The target is ribonuclease H from Opiinae: MEKIQELAYQHLQQAKLHSKQLHDRDARPLELKIGQFAYVQKEPKLGKLDQAYTGPYEIGMEGRIPVYVDGSCSFNGDVRAKAGIGIWFGEKHPLNTYKTLDGTRATNIIAETAATVEACKICLRHDIQRMTILTDSKYLTSSMTQHLPKWKANGWLTSKGKRVVNQLLLQQLDQLMQQLDVQLTYIAGHKGIHGNERADELAKLGSELHQ

The starting minibinder is: DLEKEYKDALKFLDQIEKDLKSVQKAFFDDINKLIEAVMKSGGGNDEIIRFLDRLQKDMREFVAWQALNLDDADDPVAALLRRYRRRRRRRHRR

Predicted complex (target, then binder):
């Protein structure tokens, strides 16, 4: 008991330091890259260039619609968990959505994956064939880019022969990504990226529907 | 001899994973208790609750990502052991 409380206090202090470091970095001006310069030279023109400008380091959107996803979870991993997902296509976009995430012991990791699955489902229903899904989950992007091939080859087993956690959601996402031309892109959370902040706000609304 | 070395390495990695999961569970259980206590204290602590929720999100993301990294480190040792055992069985069954 006392060791657990001490460890929790140490983690809380480290997270406060980490949050301060992120806040200090967010106070610095954004640095523009050569690709962003190309977008700044735009005339007030349609669609593709405007959408490419809304994503950090998104160079040449090439007909892909940017979609920001995020998950929210209170009491993460507890029976009291309140979780939601948020999906943001753009300012005042009619497909922007939030939903509660049903299920006991929801976690942030489950919510992040579920948000991406739902974004793909929305795109499929509305004949959006090519998209860039932007997520702040390194677990999700690593799972789908670095680990997916070995899991499909070995029957979704860890090195210890146990089933991969979140197998069902990850399999569902893989099947959707085979039907759609999806680029899954990691963006750093808490960096003031507008679309990520909007998706986070939507996810929190989704989690509040449980009340 | 070589098989024993692979088994010992896998056992060591398994024990590290179990120890990490135990500590991580205790940490997250305590954070959830803290959130509950702050919520019951009568409000005005929304900033603290948002901070604790973000702490949980960042830590759970980090933990999940590190579990993938641990599995990657374990994977080549397990593959070598499986290959070694398969070669031994083929020699005996011929």
């Amino acid at each position: 008991m006392e060791k657990i409380q001490e460890l929790a206090y140490q983690h809380l202090q480290q997270a406060k330091l980490h949050s301060k470091q992120l806040h200090d970095r967010d106070a610095r001006p954004l640095e523009l890259k050569i690709g962003q310069f190309a977008y700044v030279q735009k005339e007030p023109k349609l669609g593709k260039l405007d959408q490419a400008y809304t994503g950090p380091y998104e160079i040449g959107m090439e007909g892909r619609i940017p979609v920001y996803v995020d998950g929210s979870c209170s009491f993460n991993g507890d029976v009291r968990a309140k979780a939601g997902i948020g999906i943001w296509f753009g300012e005042k976009h009619p497909l922007n959505t939030y939903k509660t995430l049903d299920g006991t012991r929801a976690t942030n990791i489950i919510a992040e994956t579920a948000a991406t699955v739902e974004a793909c489902k929305i795109c499929l229903r509305h004949d959006i064939q090519r998209m860039t899904i932007l997520t702040d989950s390194k677990y999700l992007t690593s799972s789908m880019t670095q680990h997916l091939p070995k899991w499909k080859a070995n029957g979704w087993l860890t090195s210890k022969g146990k089933r991969v956690v979140n197998q069902l959601l990850l399999q569902q996402l893989d099947q959707l990504m085979q039907q759609l031309d999806v680029q899954l892109t990691y963006i750093a959370g808490h960096k003031g990226i507008h679309g990520n902040e909007r998706a986070d706000e939507l996810a929190k609304l989704g989690s509040e529907l449980h009340q | 001899d070589l098989e024993k070395e692979y088994k010992d390495a896998l056992k060591f990695l398994d024990q590290i994973e179990k120890d990490l999961k135990s500590v991580q569970k205790a940490f997250f259980d305590d954070i959830n208790k803290l959130i509950e206590a702050v919520m019951k204290s009568g409000g005005g602590n929304d900033e603290i609750i948002r901070f604790l929720d973000r702490l949980q999100k960042d830590m759970r993301e980090f933990v999940a990502w590190q579990a993938l990294n641990l599995d990657d480190a374990d994977d080549p040792v397990a593959a070598l052991l499986r290959r070694y055992r398969r070669r031994r069985r083929r020699r005996h069954r011929r």

All structures and effects of mutations described here are computed predictions, not measurements.

The first variant combines D14->E and D58->T. Binder D14 grazes target K160, and D58 hydrogen-bonds to target H190. The predicted effect is that binding gets weaker. No reliable pose emerges, so the loss of that hydrogen bond is only a possible cause. The starting sequence remains the working design.

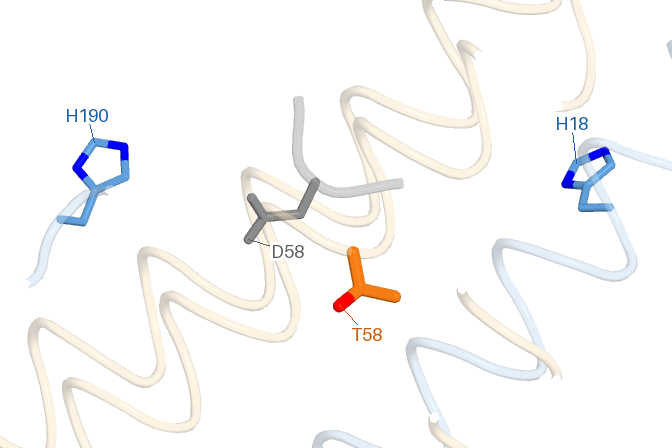
D58->T with target H18 and H190, showing the old side chain in gray, the new one in orange and target residues in blue. Throughout, dashed lines are the polar contacts of just the one model drawn; the discussion ignores those that don't recur across predictions.

V23->D changes a first-helix residue with no steady target contact, while M59->Y changes a second-helix residue that brushes target H11. Adding both should make binding much weaker, and they are dropped. The binder cannot be placed with confidence. A charge on a hydrophobic face or a bulky ring could disrupt packing, but the variant does not separate them.

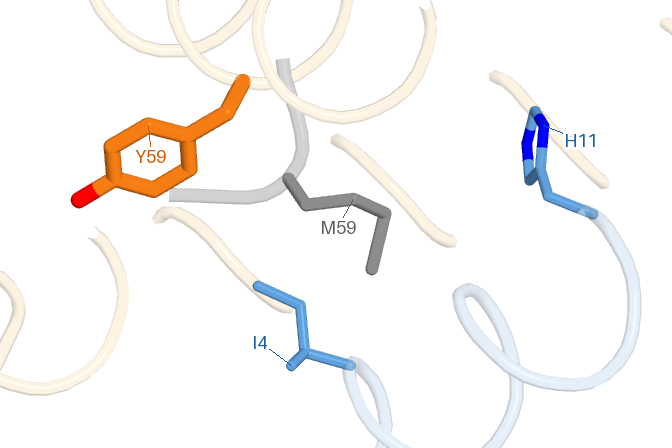
M59->Y with target I4 and H11.

N32->K, D53->P and D72->V come together. On the target, binder N32 touches F75 and N76, binder D53 skims C73 and S74, and binder D72 meets H147 and pairs with K150. This variant's predicted binding falls far below the working design's, and it is discarded. There is no dependable pose to inspect, though a proline within a helix and a forfeited salt bridge are both plausible costs.

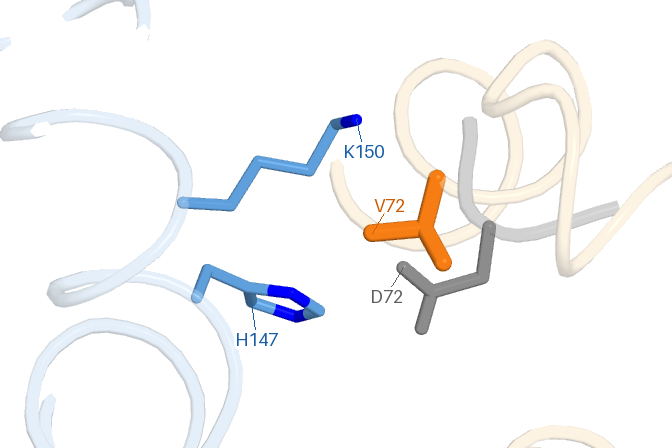
D72->V with target H147 and K150.

A73->L alters a second-helix alanine that has no lasting contact with the target. The predicted effect is stronger binding, and this becomes the working design. The leucine reaches target I4, L7 and A8, and the pose shifts. Its larger nonpolar side chain probably covers a hydrophobic patch on the target's N-terminal helix that alanine leaves open.

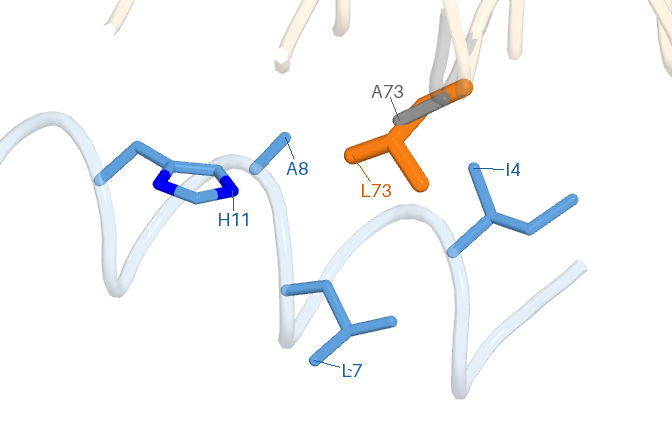
A73->L with target I4, L7, A8 and H11, the old binder laid onto the new pose.

The next variant carries S41->D, D53->Y and R60->E. Binder S41 grazes target F37, D53 rests on target S74, and R60 contacts target N76, T107, N108 and I109. Adding these mutations should make binding tighter, and all three are kept. In a shifted pose, binder Y53 spreads over target S74 and F75, while D41 has no steady partner. Binder E60 hydrogen-bonds to target N76, T107 and N108 and to the backbone of N108 and I109. A carboxylate suits the exposed amides at the start of a helix, which may explain the gain, although no single mutation can take the credit.

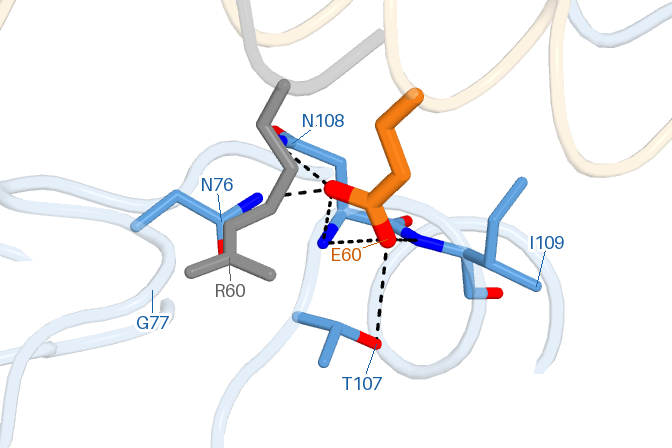
R60->E with target N76, G77, T107, N108 and I109.

E61->D is paired with A64->Q. Binder E61 hydrogen-bonds to target S137 and the backbone of K138 and Y139, and also touches I109; binder A64 lies against target I109 and Y139. The variant is predicted to outperform the working design and replaces it. D61 keeps those hydrogen bonds with a shorter side chain, and Q64 keeps the alanine's partners. The pose shifts, adding links from binder Y53, R54 and Q56 to the target's F75 backbone, D200 and N76, respectively. Together the mutations may seat the second helix better.

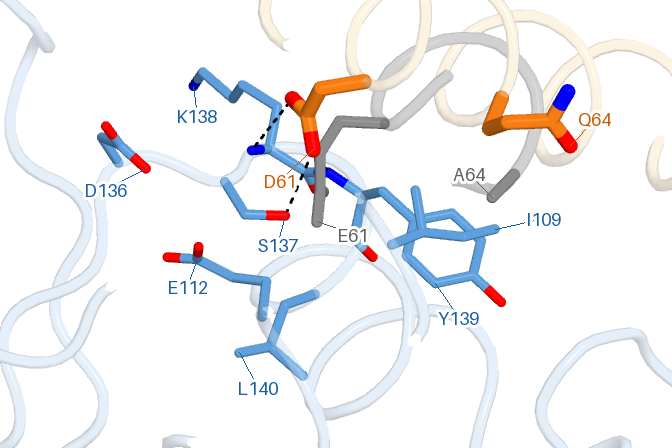
E61->D and A64->Q with target I109, E112, D136, S137, K138, Y139 and L140.

V23->I, L34->E and D74->Q follow. Binder V23 now touches target A15 and K16, L34 touches target E31, and D74 bonds to target S159 and K160. Binding is expected to be neither stronger nor weaker, so the working design stands. I23 adds target L12 and E34 forms a salt bridge with target R25, while Q74 keeps its bond to S159 but loses the bridge to K160. The gains and losses may cancel.

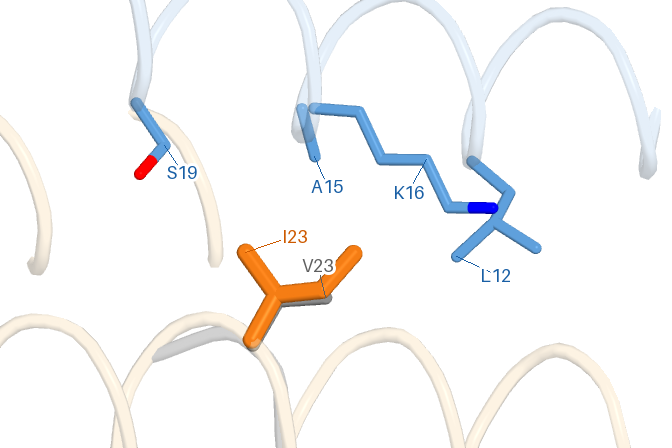
V23->I with target L12, A15, K16 and S19.

R54->Y and F62->E both fall on the second helix. Binder R54 hydrogen-bonds to target H190 and pairs with target D200, and F62 lies across target Q14, A15 and H18. Adding the pair should weaken binding, and it is not kept. Y54 contacts target G189 and H190 but has no charge to offer D200, while E62 trades the ring's packing for a salt bridge to target K138. Either exchange could be costly.

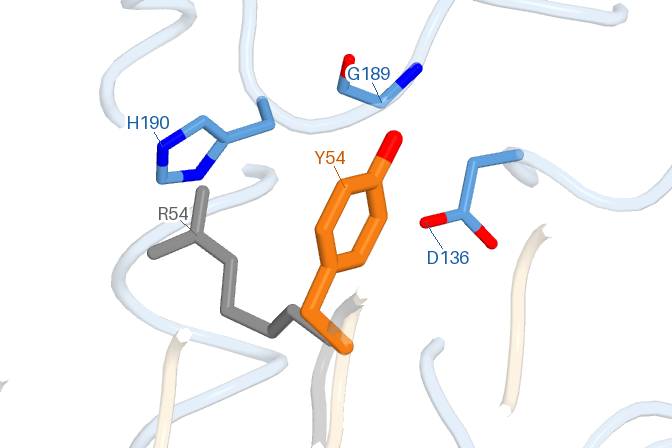
R54->Y with target D136, G189 and H190, the old binder laid onto the new pose.

F62->E is then made alone, removing the same ring from target Q14, A15 and H18. Its predicted binding parallels that of the working design, which stays. E62 touches H18 and bridges to target K138, apparently making up for the lost packing. This points to R54->Y, alone or in combination, as the previous variant's liability.

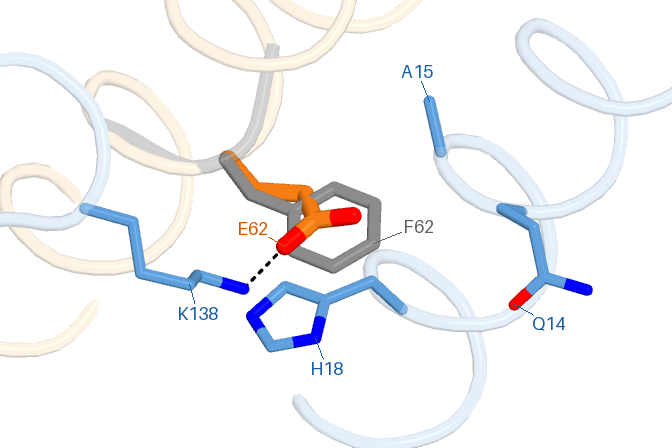
F62->E with target Q14, A15, H18 and K138.

Q64->N shortens the binder side chain lying on target I109 and Y139. The predicted effect is weaker binding, so glutamine stays. N64 touches the same residues, which leaves the local contacts uninformative. Elsewhere, binder Y53 and Q56 lose packing against target F75 and N76, suggesting that this side chain influences how the helix sits.

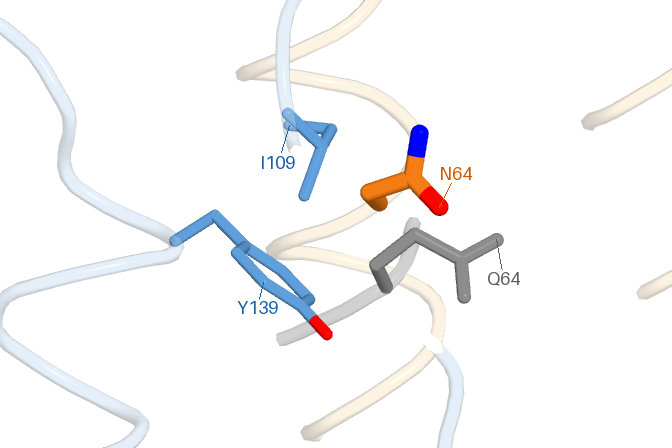
Q64->N with target I109 and Y139.

D19->E lengthens a first-helix acid that touches target L12. Adding it should make binding no different, and it is not carried forward. E19 still meets L12, whose nonpolar side chain offers neither acid a specific partner. The bridge from binder R54 to target D200 disappears without evident cost, so it may be dispensable.

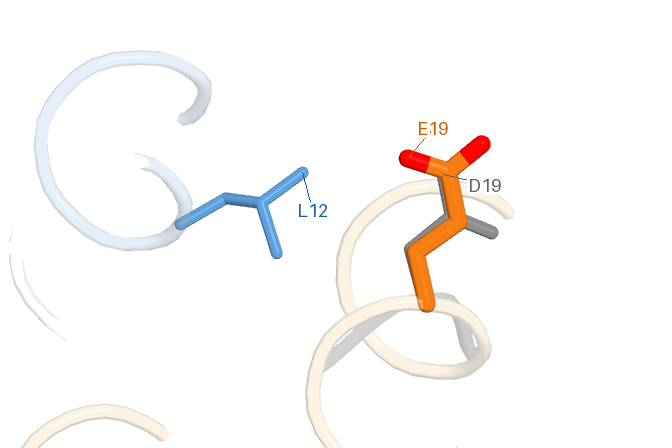
D19->E with target L12.

L55->K and N69->K place lysines where binder L55 contacts target D26 and A27 and binder N69 contacts target H11. The variant's modelled binding matches the working design's, and neither mutation is adopted. K55 forms a salt bridge with D26 but also approaches the positive target R25, so attraction and repulsion may offset each other. K69 stays against H11.

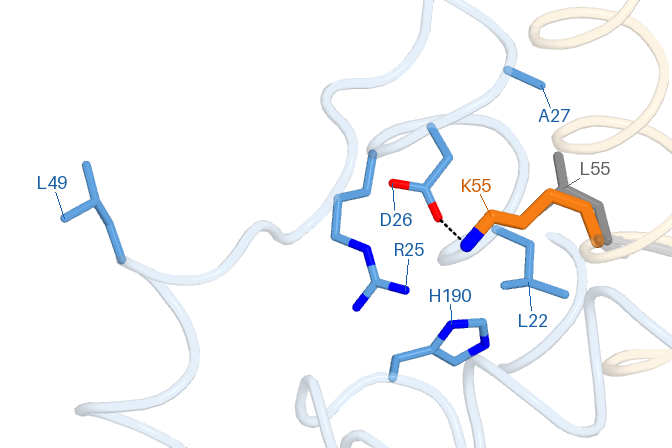
L55->K with target L22, R25, D26, A27, L49 and H190.

R50->Q removes the charge from a binder residue resting on target K204. The expected effect is no change in binding strength, and the working design is retained. Q50 keeps the contact. Any relief from separating two positive charges may be balanced by binder D46 now lying near the likewise negative target E208.

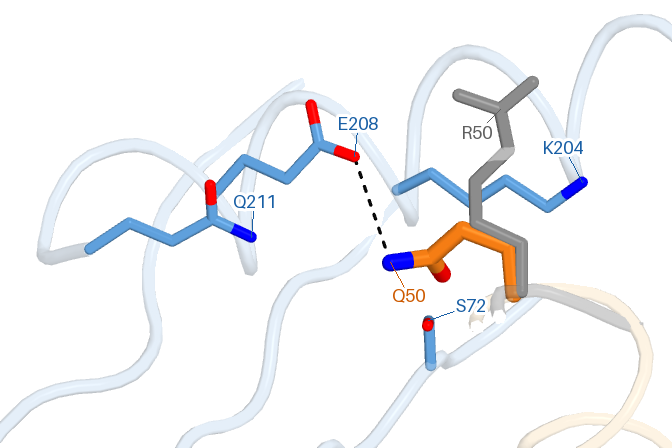
R50->Q with target S72, K204, E208 and Q211.

Another variant joins L34->E with F62->E, replacing the leucine beside target E31 and the ring on target Q14, A15 and H18. Together they should make binding weaker, and they are set aside. The pose shifts, and E62 again bridges to target K138, but E34 finds no stable partner. Since F62->E alone is tolerated, suspicion falls on L34->E, which may be repelled by E31.

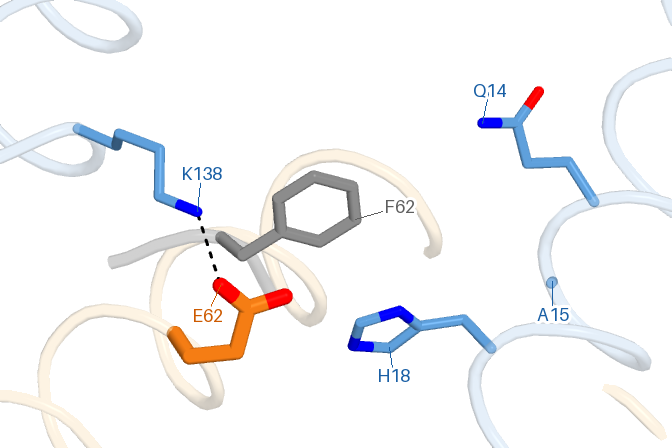
F62->E with target Q14, A15, H18 and K138.

L34->E is next combined with M59->F and N69->K. Binder L34 touches target E31, M59 nestles among target A15, H18, S19 and L22, and binder N69 touches target H11. This variant is predicted to underperform the working design, which stays. In the shifted pose, F59 meets target F37 instead, and E34 and K69 have no steady contacts. A rigid ring may fit poorly where flexible methionine sits, though its effect is not isolated.

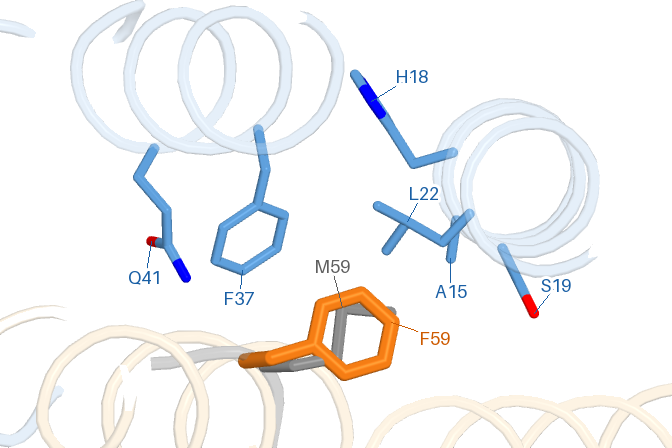
M59->F with target A15, H18, S19, L22, F37 and Q41.

L34->E and M59->F are also made as a pair, changing the residues against target E31 and the target patch from A15 to L22. The computed effect is weaker binding, and neither is kept. The pose shifts, and neither new side chain holds a target contact. N69->K is therefore not needed for the loss, but the blame cannot be divided between these two.

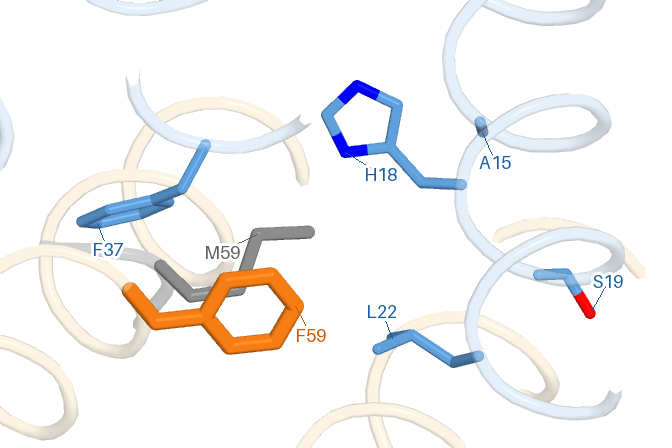
M59->F with target A15, H18, S19, L22 and F37.

L34->N puts a neutral polar residue in place of the leucine touching target E31. Its expected binding falls short of the working design's, so leucine stays. N34 makes no steady contact, the pose shifts, and binder V23 leaves target A15. Charge repulsion cannot explain this result, so leucine's nonpolar bulk probably helps hold the pose. The one tolerated variant with E34 may have been compensated by its bridge to target R25 or by its other mutations.

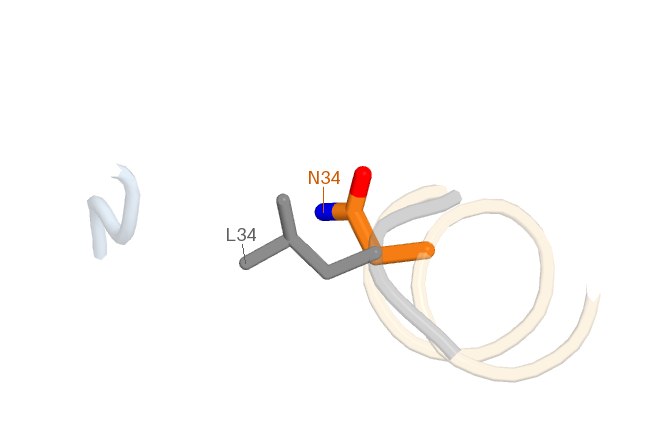
L34->N, the old binder laid onto the new pose, with no target residue close enough to draw.

F28->Y adds a hydroxyl to a first-helix ring that lies against target N76. Adding it should make binding weaker, and phenylalanine is retained. Y28 still touches N76, but binder Q56 loses its contacts there and binder Y53 loses its hydrogen bond to the target F75 backbone. The hydroxyl may disturb the fit around this target loop.

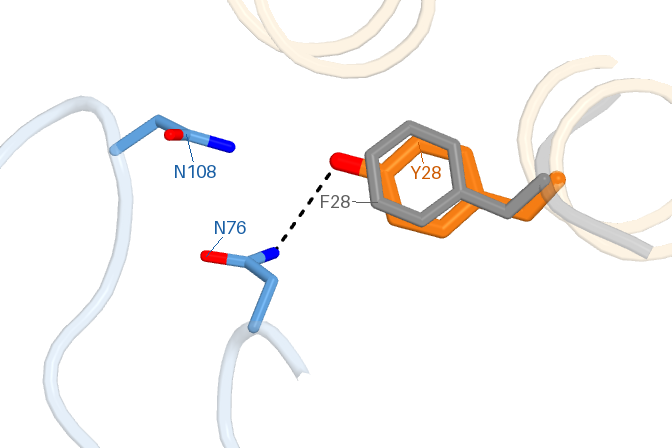
F28->Y with target N76 and N108, the old binder laid onto the new pose.

The best design overall carries S41->D, D53->Y, R60->E, E61->D, A64->Q and A73->L. Its modelled interface is confident, and it is predicted to bind far better than the start.

Its sequence is: DLEKEYKDALKFLDQIEKDLKSVQKAFFDDINKLIEAVMKDGGGNDEIIRFLYRLQKDMEDFVQWQALNLDDLDDPVAALLRRYRRRRRRRHRR

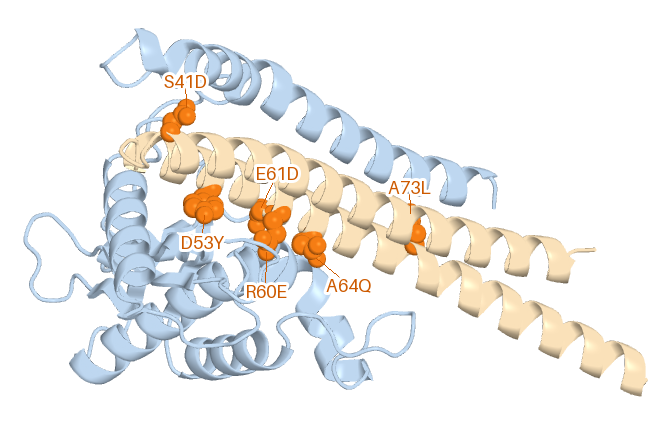
The whole final complex, with the target pale blue, the binder pale orange and side chains that differ from the start as orange spheres.

The predictions favor a binder that lines the target's N-terminal helical region with nonpolar side chains. Leucine at binder position 73, against target L7 and A8, is the one gain traced to a single mutation. Binder V23, F27, L34 and M59 extend this surface, with leucine preferred at 34 and methionine the safest choice at 59.

Elsewhere, the favored second helix is largely polar. Binder K57 pairs with target D70, E112 and D136, and binder D71 and D72 pair with target K150, though none is tested alone. Acids at binder 60 and 61 accept hydrogen bonds from the target backbone, glutamine does better than asparagine at 64, and arginine appears preferable to tyrosine at 54. Binder F28, Y53 and Q56 hold the target loop at F75 and N76. Binder positions 19, 50, 55, 62 and 69 tolerate the polar replacements tried, but a new salt bridge is no assurance of a predicted gain.

The predictions argue against tyrosine at binder 28, asparagine at 64 and a polar residue left without a partner at 34. With less certainty, because the mutations came in groups, they also discourage aromatic rings at 59, aspartate at 23, proline within the second helix and removal of the acid at 72.